# Mutating a nanobody against ribosome-binding factor A

The target is ribosome-binding factor A from a Phycisphaerae bacterium.

Target sequence: MSIRTEKIGSLIRRIVSETLLREVSDPRIDGLVSITKVEVTADLREARVYVSLLGNKNPAPTVLEGLRSATHRFHRELKEQLTMRTVPHVSFHLDESLKKEADVLRKIDEAMGRVPPSEAADDPVADKD

Starting nanobody, numbered sequentially along the chain: QVQLQESGGGLVQAGGSLRLSCAASGTSVSIAQTGWYRQAPGKEREFVATIVRNRPTSYADSVKGRFTISRDNAKNTVYLQMNSLKPEDTAVYYCAVLLSALSINAYWGQGTQVTVSS

Every structure and binding outcome here comes from computation, not experiment.

## Design 1: A101T

A101T renders the binder neither more nor less potent in predicted binding. In CDR3, Ala101 rests against target Ser17 and Leu21, and its backbone hydrogen-bonds to Ser34 and Ile35. The larger, branched threonine gives up these contacts and only grazes target Glu18. The contacts do not explain why this costs so little. The starting nanobody remains the parent, the best design so far.

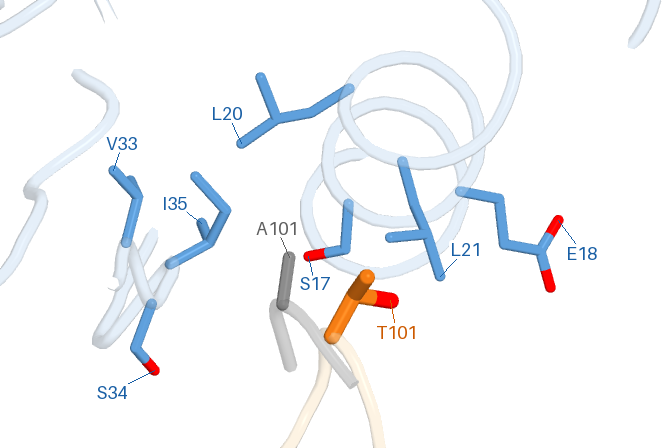
A101T near target Ser17, Glu18, Leu21 and Ile35, with the old side chain gray, the new one orange and target residues blue. Here and below, any dashes link polar atoms that lie close in one sampled model; the description keeps to bonds found in a majority of the models.

## Design 2: Q33I

Swapping in Q33I is predicted to leave a far weaker binder. Gln33 in CDR1 lies against target Leu21 and Leu32 and hydrogen-bonds to the backbone of Val33. The variant cannot be placed reliably on the target. Isoleucine might suit the leucines, but it probably lacks the reach and polar tip needed here.

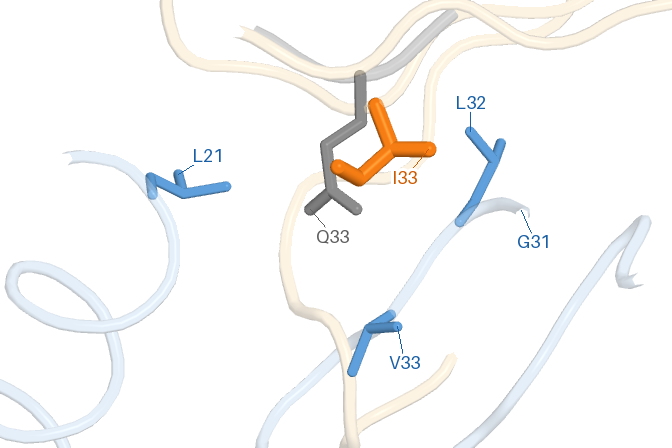
Q33I laid onto the parent's pose, beside target Leu21, Leu32 and Val33.

## Design 3: Y59H

The Y59H variant is expected to associate about as readily as the parent. Either ring at this CDR2 position only brushes target Lys57. The pose shifts, adding hydrogen bonds from binder Thr50 to target Gly31 and from binder Ala101 to target Ser17, without net benefit. Tyr59 stays.

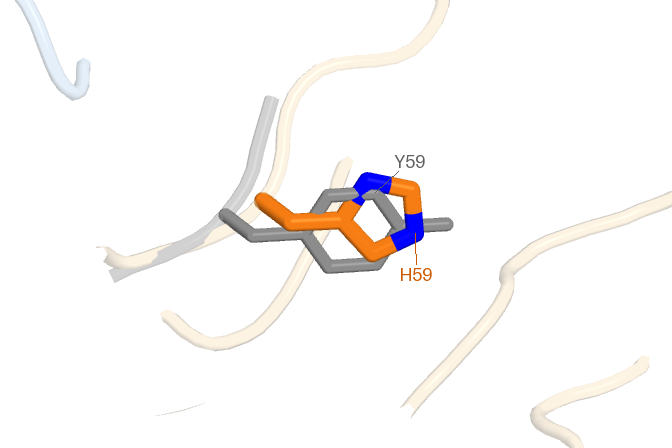
Y59H, with no target residue close enough to draw.

## Design 4: T34V

Carrying T34V, the binder forms a modelled interaction that roughly matches the parent's. Valine replaces the hydroxyl of this CDR1 threonine with a methyl group. Both residues scarcely reach target Leu32, which may explain the indifference. The parent is unchanged.

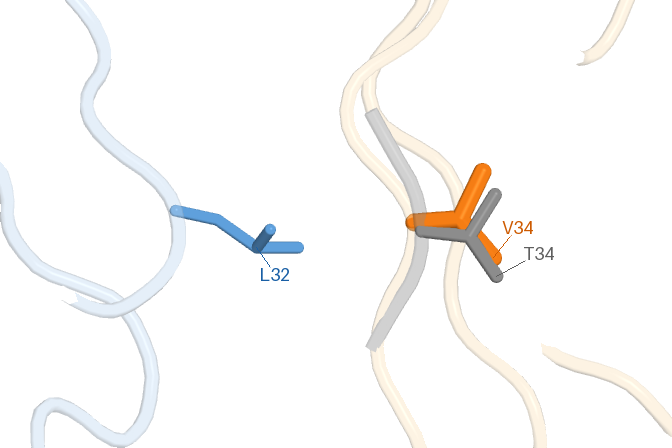
T34V near target Leu32, with the parent laid onto the new pose.

## Design 5: L98F

L98F renders the binder far less potent in predicted binding. Leu98 in CDR3 makes a hydrophobic contact with target Leu32, whereas the phenylalanine variant has no dependable pose. Phenylalanine is also hydrophobic, so its larger, flatter shape is the likely problem.

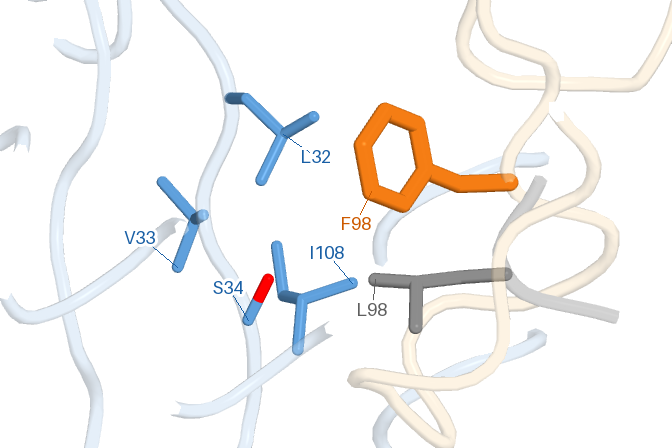
L98F with target Leu32, Val33, Ser34 and Ile108.

## Design 6: L98G

Swapping in L98G is expected to leave a much weaker binder, again without a trustworthy pose. Glycine removes the side chain that meets target Leu32 and may also loosen CDR3. Simply making room does not help.

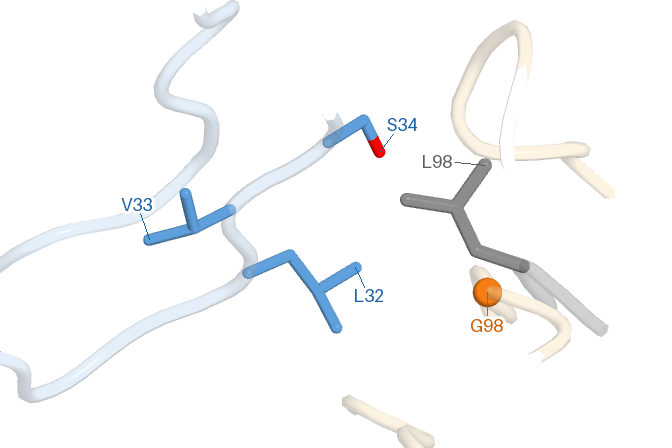
L98G with target Leu32, Val33 and Ser34.

## Design 7: L98W

The L98W variant is predicted to associate far less readily than the parent, and its placement is uncertain. With two aromatics and glycine all faring badly, the contact with target Leu32 appears to need a medium-sized aliphatic side chain. Leu98 stays.

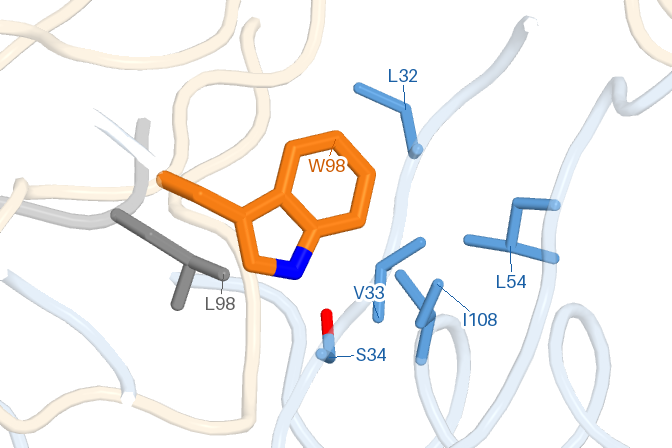
L98W with target Leu32, Ser34, Leu54 and Ile108.

## Design 8: V52Y

Carrying V52Y, the binder forms a far weaker computed interaction than the parent. Val52 in CDR2 lightly touches target Leu21, Gly31 and Leu32, and no reliable pose emerges with tyrosine. The ring may be too large: a light contact need not mean spare room.

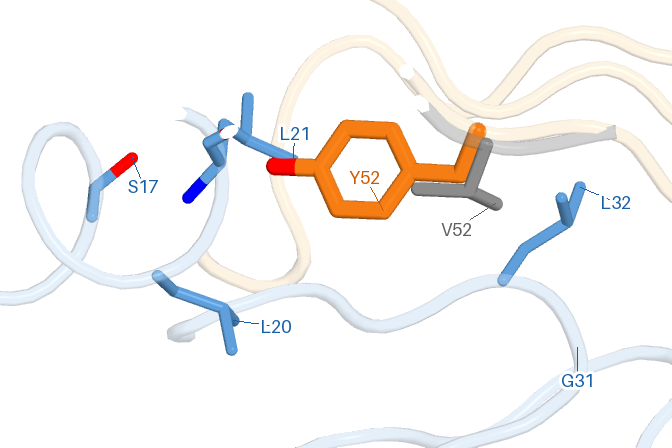
V52Y laid onto the parent's pose, near target Leu21, Gly31 and Leu32.

## Design 9: N54D

N54D renders the binder less potent in predicted binding. Asn54 in CDR2 hydrogen-bonds to the backbone of target Arg22, while aspartate holds no lasting contact. A new contact between binder Leu102 and target Arg14 does not compensate. Since the shape hardly changes, the negative charge may be unwelcome near the target's backbone carbonyls and Glu23.

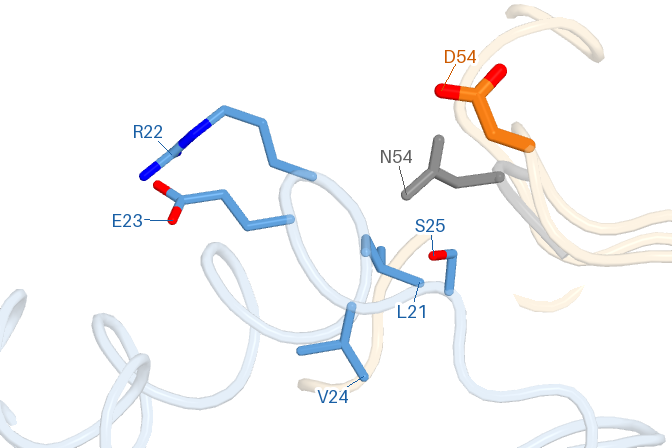
N54D beside target Leu21, Arg22 and Glu23.

## Design 10: I31V

Swapping in I31V is predicted to leave an about equally good binder. Ile31 in CDR1 has no persistent target contact, and valine merely skims target Leu21. The position appears peripheral, and the mutation is not kept.

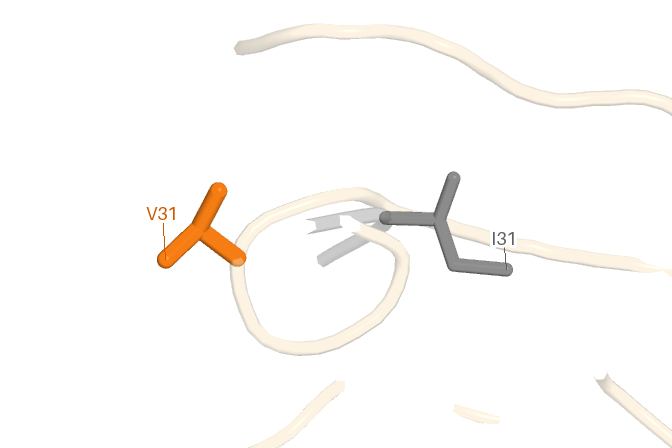
I31V with the parent laid onto the new pose and no target residue close enough to draw.

## Design 11: R55Y+S58D+S100H

The R55Y+S58D+S100H variant is expected to associate far less readily than the parent, and it has no convincing pose. In the parent's CDR2, Arg55 hydrogen-bonds to the backbone of target Leu20 and Ile29 and lies against Ser25 and Ile29. Binder Ser58 hydrogen-bonds to target Asp30, while Ser100 in CDR3 grazes target Leu21.

Tyrosine cannot reproduce arginine's several hydrogen-bond donors, and Asp58 would face another negative charge. Both are plausible causes, but none of the three mutations is tested alone.

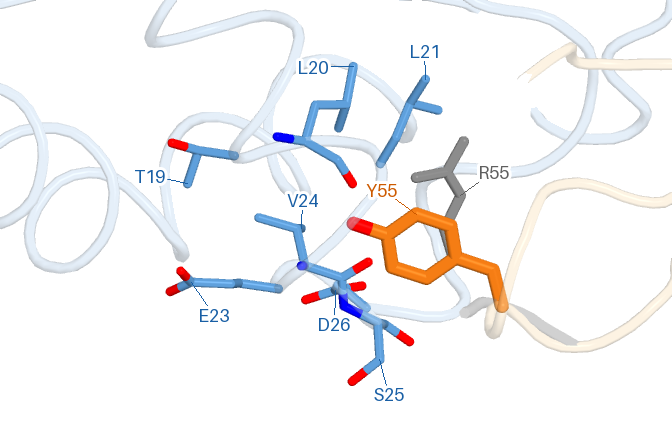
R55Y laid onto the parent's pose, near target Leu20, Val24 and Ser25.

## Design 12: N54W

Carrying N54W, the binder forms a predicted interaction about equal to the parent's. The pose shifts, and tryptophan leans on target Arg22 in place of asparagine's hydrogen bond to its backbone. Packing can apparently substitute for that bond, whereas aspartate supplies neither. Asn54 stays.

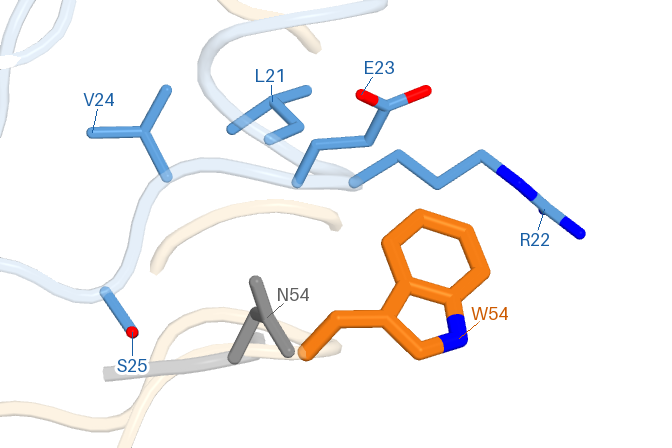
N54W beside target Leu21, Arg22 and Glu23.

## Design 13: T50S

T50S renders the binder more potent in predicted binding. Thr50 in CDR2 sits against target Gly31; serine keeps that contact and adds a hydrogen bond to the glycine's backbone. As the pose shifts, binder Phe47 meets target Asn56, and binder Pro56 leaves target Pro27.

Losing a methyl group may let the surfaces settle together more comfortably. The hydrogen bond alone is probably insufficient, since Thr50 makes one in Design 3 without benefit. The T50S design becomes the parent.

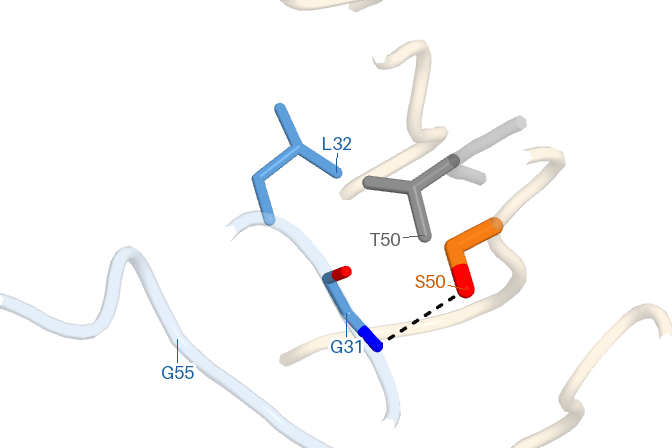
T50S with target Gly31, Leu32 and Gly55.

## Design 14: T34V+S103T+A106P

Swapping in T34V+S103T+A106P is predicted to leave a stronger binder. Val34 still only brushes target Leu32. In CDR3, Thr103 preserves serine's backbone hydrogen bond to target Ser34, while Pro106 packs against target Leu54, which alanine hardly reaches.

Elsewhere, binder Asn54 gains a hydrogen bond to the backbone of target Leu21, and binder Pro56 regains target Pro27. Against this, binder Arg53 approaches the like-charged target Arg22, and binder Leu98 loses a contact with target Ser34. Proline's packing and rigidity offer a tempting explanation, but no design isolates it. All three mutations are carried forward.

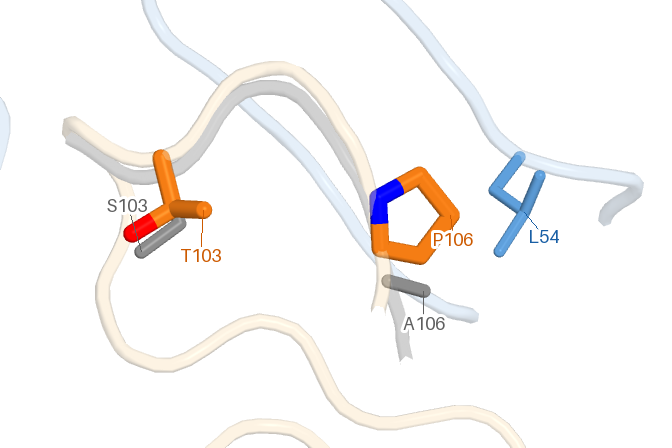
S103T+A106P with target Leu54.

## Design 15: I31N+A101I+I104V

The I31N+A101I+I104V variant is expected to associate less readily than the parent. Binder position 31 still skims target Leu21, and position 104 still rests on target Thr36. Ile101 packs against target Ser17 and Glu18 and makes a backbone hydrogen bond to Ser17, but loses alanine's contact with Leu21 and backbone pairing with Ile35.

The pose shifts, costing binder Pro56 its packing with target Pro27 and binder Leu102 its packing with target Ser17. Bulk at 101 may be responsible, although threonine is tolerated there and the other mutations could contribute. None is kept.

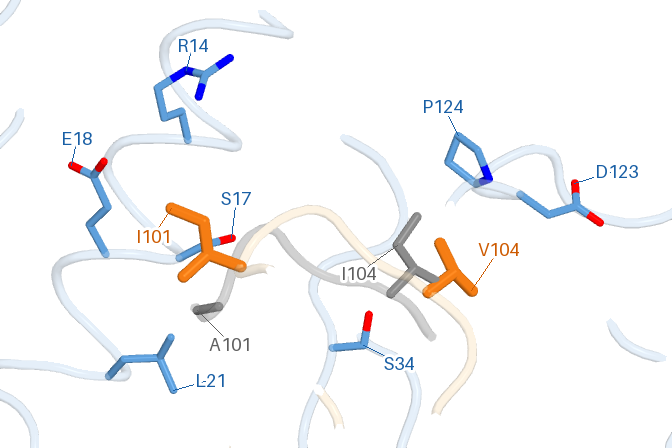
A101I+I104V near target Ser17, Glu18, Leu21 and Ser34.

## Design 16: T103D

Carrying T103D, the binder forms a modelled interaction that roughly matches the parent's. The hydrogen bond to target Ser34 uses the binder's backbone, which probably explains why serine, threonine and aspartate all preserve it. Thr103 stays.

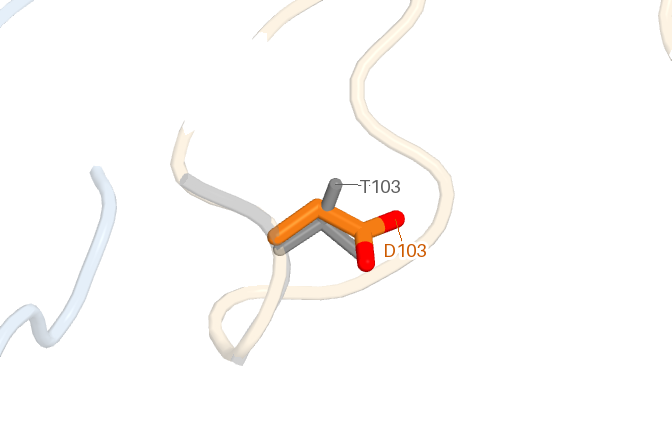
T103D, with no target residue near enough to show.

## Design 17: L99P

L99P renders the binder more potent in predicted binding. Neither residue at this CDR3 position holds a steady target contact, although binder Arg55 gains a hydrogen bond to the backbone of target Val24. Local contacts do not explain the gain; proline may restrain the loop in a useful shape. The mutation is kept.

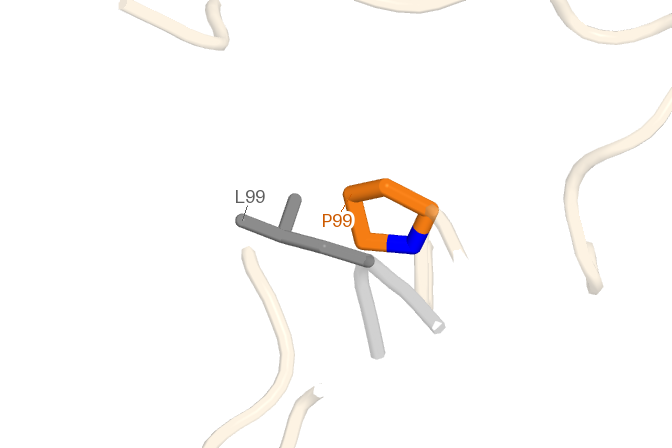
L99P, with no target residue close enough to draw.

## The resulting nanobody

The best design carries T34V+T50S+L99P+S103T+A106P. It is predicted to bind far better than the starting nanobody, with a confidently modelled interface.

Final sequence: QVQLQESGGGLVQAGGSLRLSCAASGTSVSIAQVGWYRQAPGKEREFVASIVRNRPTSYADSVKGRFTISRDNAKNTVYLQMNSLKPEDTAVYYCAVLPSALTINPYWGQGTQVTVSS

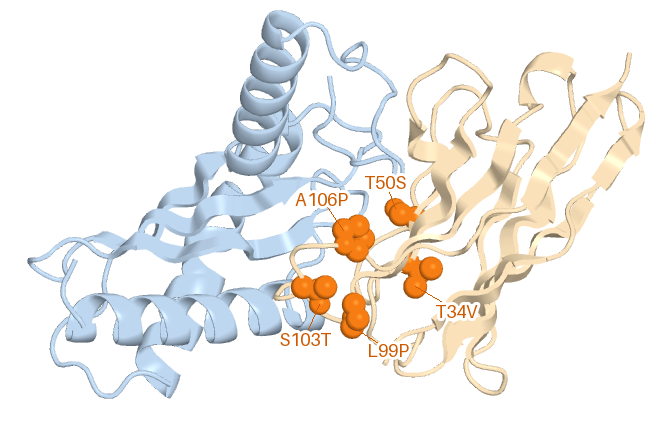
The final complex, with the target pale blue, the binder pale orange and side chains that differ from the start as orange spheres.

## What this target wants

The predictions favor hydrogen bonds to the target's backbone, surrounded by closely fitted packing. Binder Gln33 reaches target Val33, a small Ser50 bonds to Gly31, Asn54 bonds to Leu21 and Arg22, and Arg55 engages Leu20, Val24 and Ile29. The binder's own backbone at 101 to 103 meets target Ile35, Arg13 and Ser34.

For packing, they favor leucine at binder position 98 against target Leu32, with compact residues at 52 and probably 101. In the final model, binder Tyr37, Phe47, Pro106 and Trp108 cover the target's Leu54 to Lys57 loop. Binder Ser58 hydrogen-bonds to target Asp30, and binder Asp61 forms a salt bridge with target Lys57. Proline at binder position 99 appears to help indirectly.

In the binder, the predictions disfavor isoleucine at 33, tyrosine at 52, aspartate at 54, aromatics or glycine at 98, and the combinations R55Y+S58D+S100H and I31N+A101I+I104V. Positions 31, 34, 59 and 103 tolerate the single mutations tried.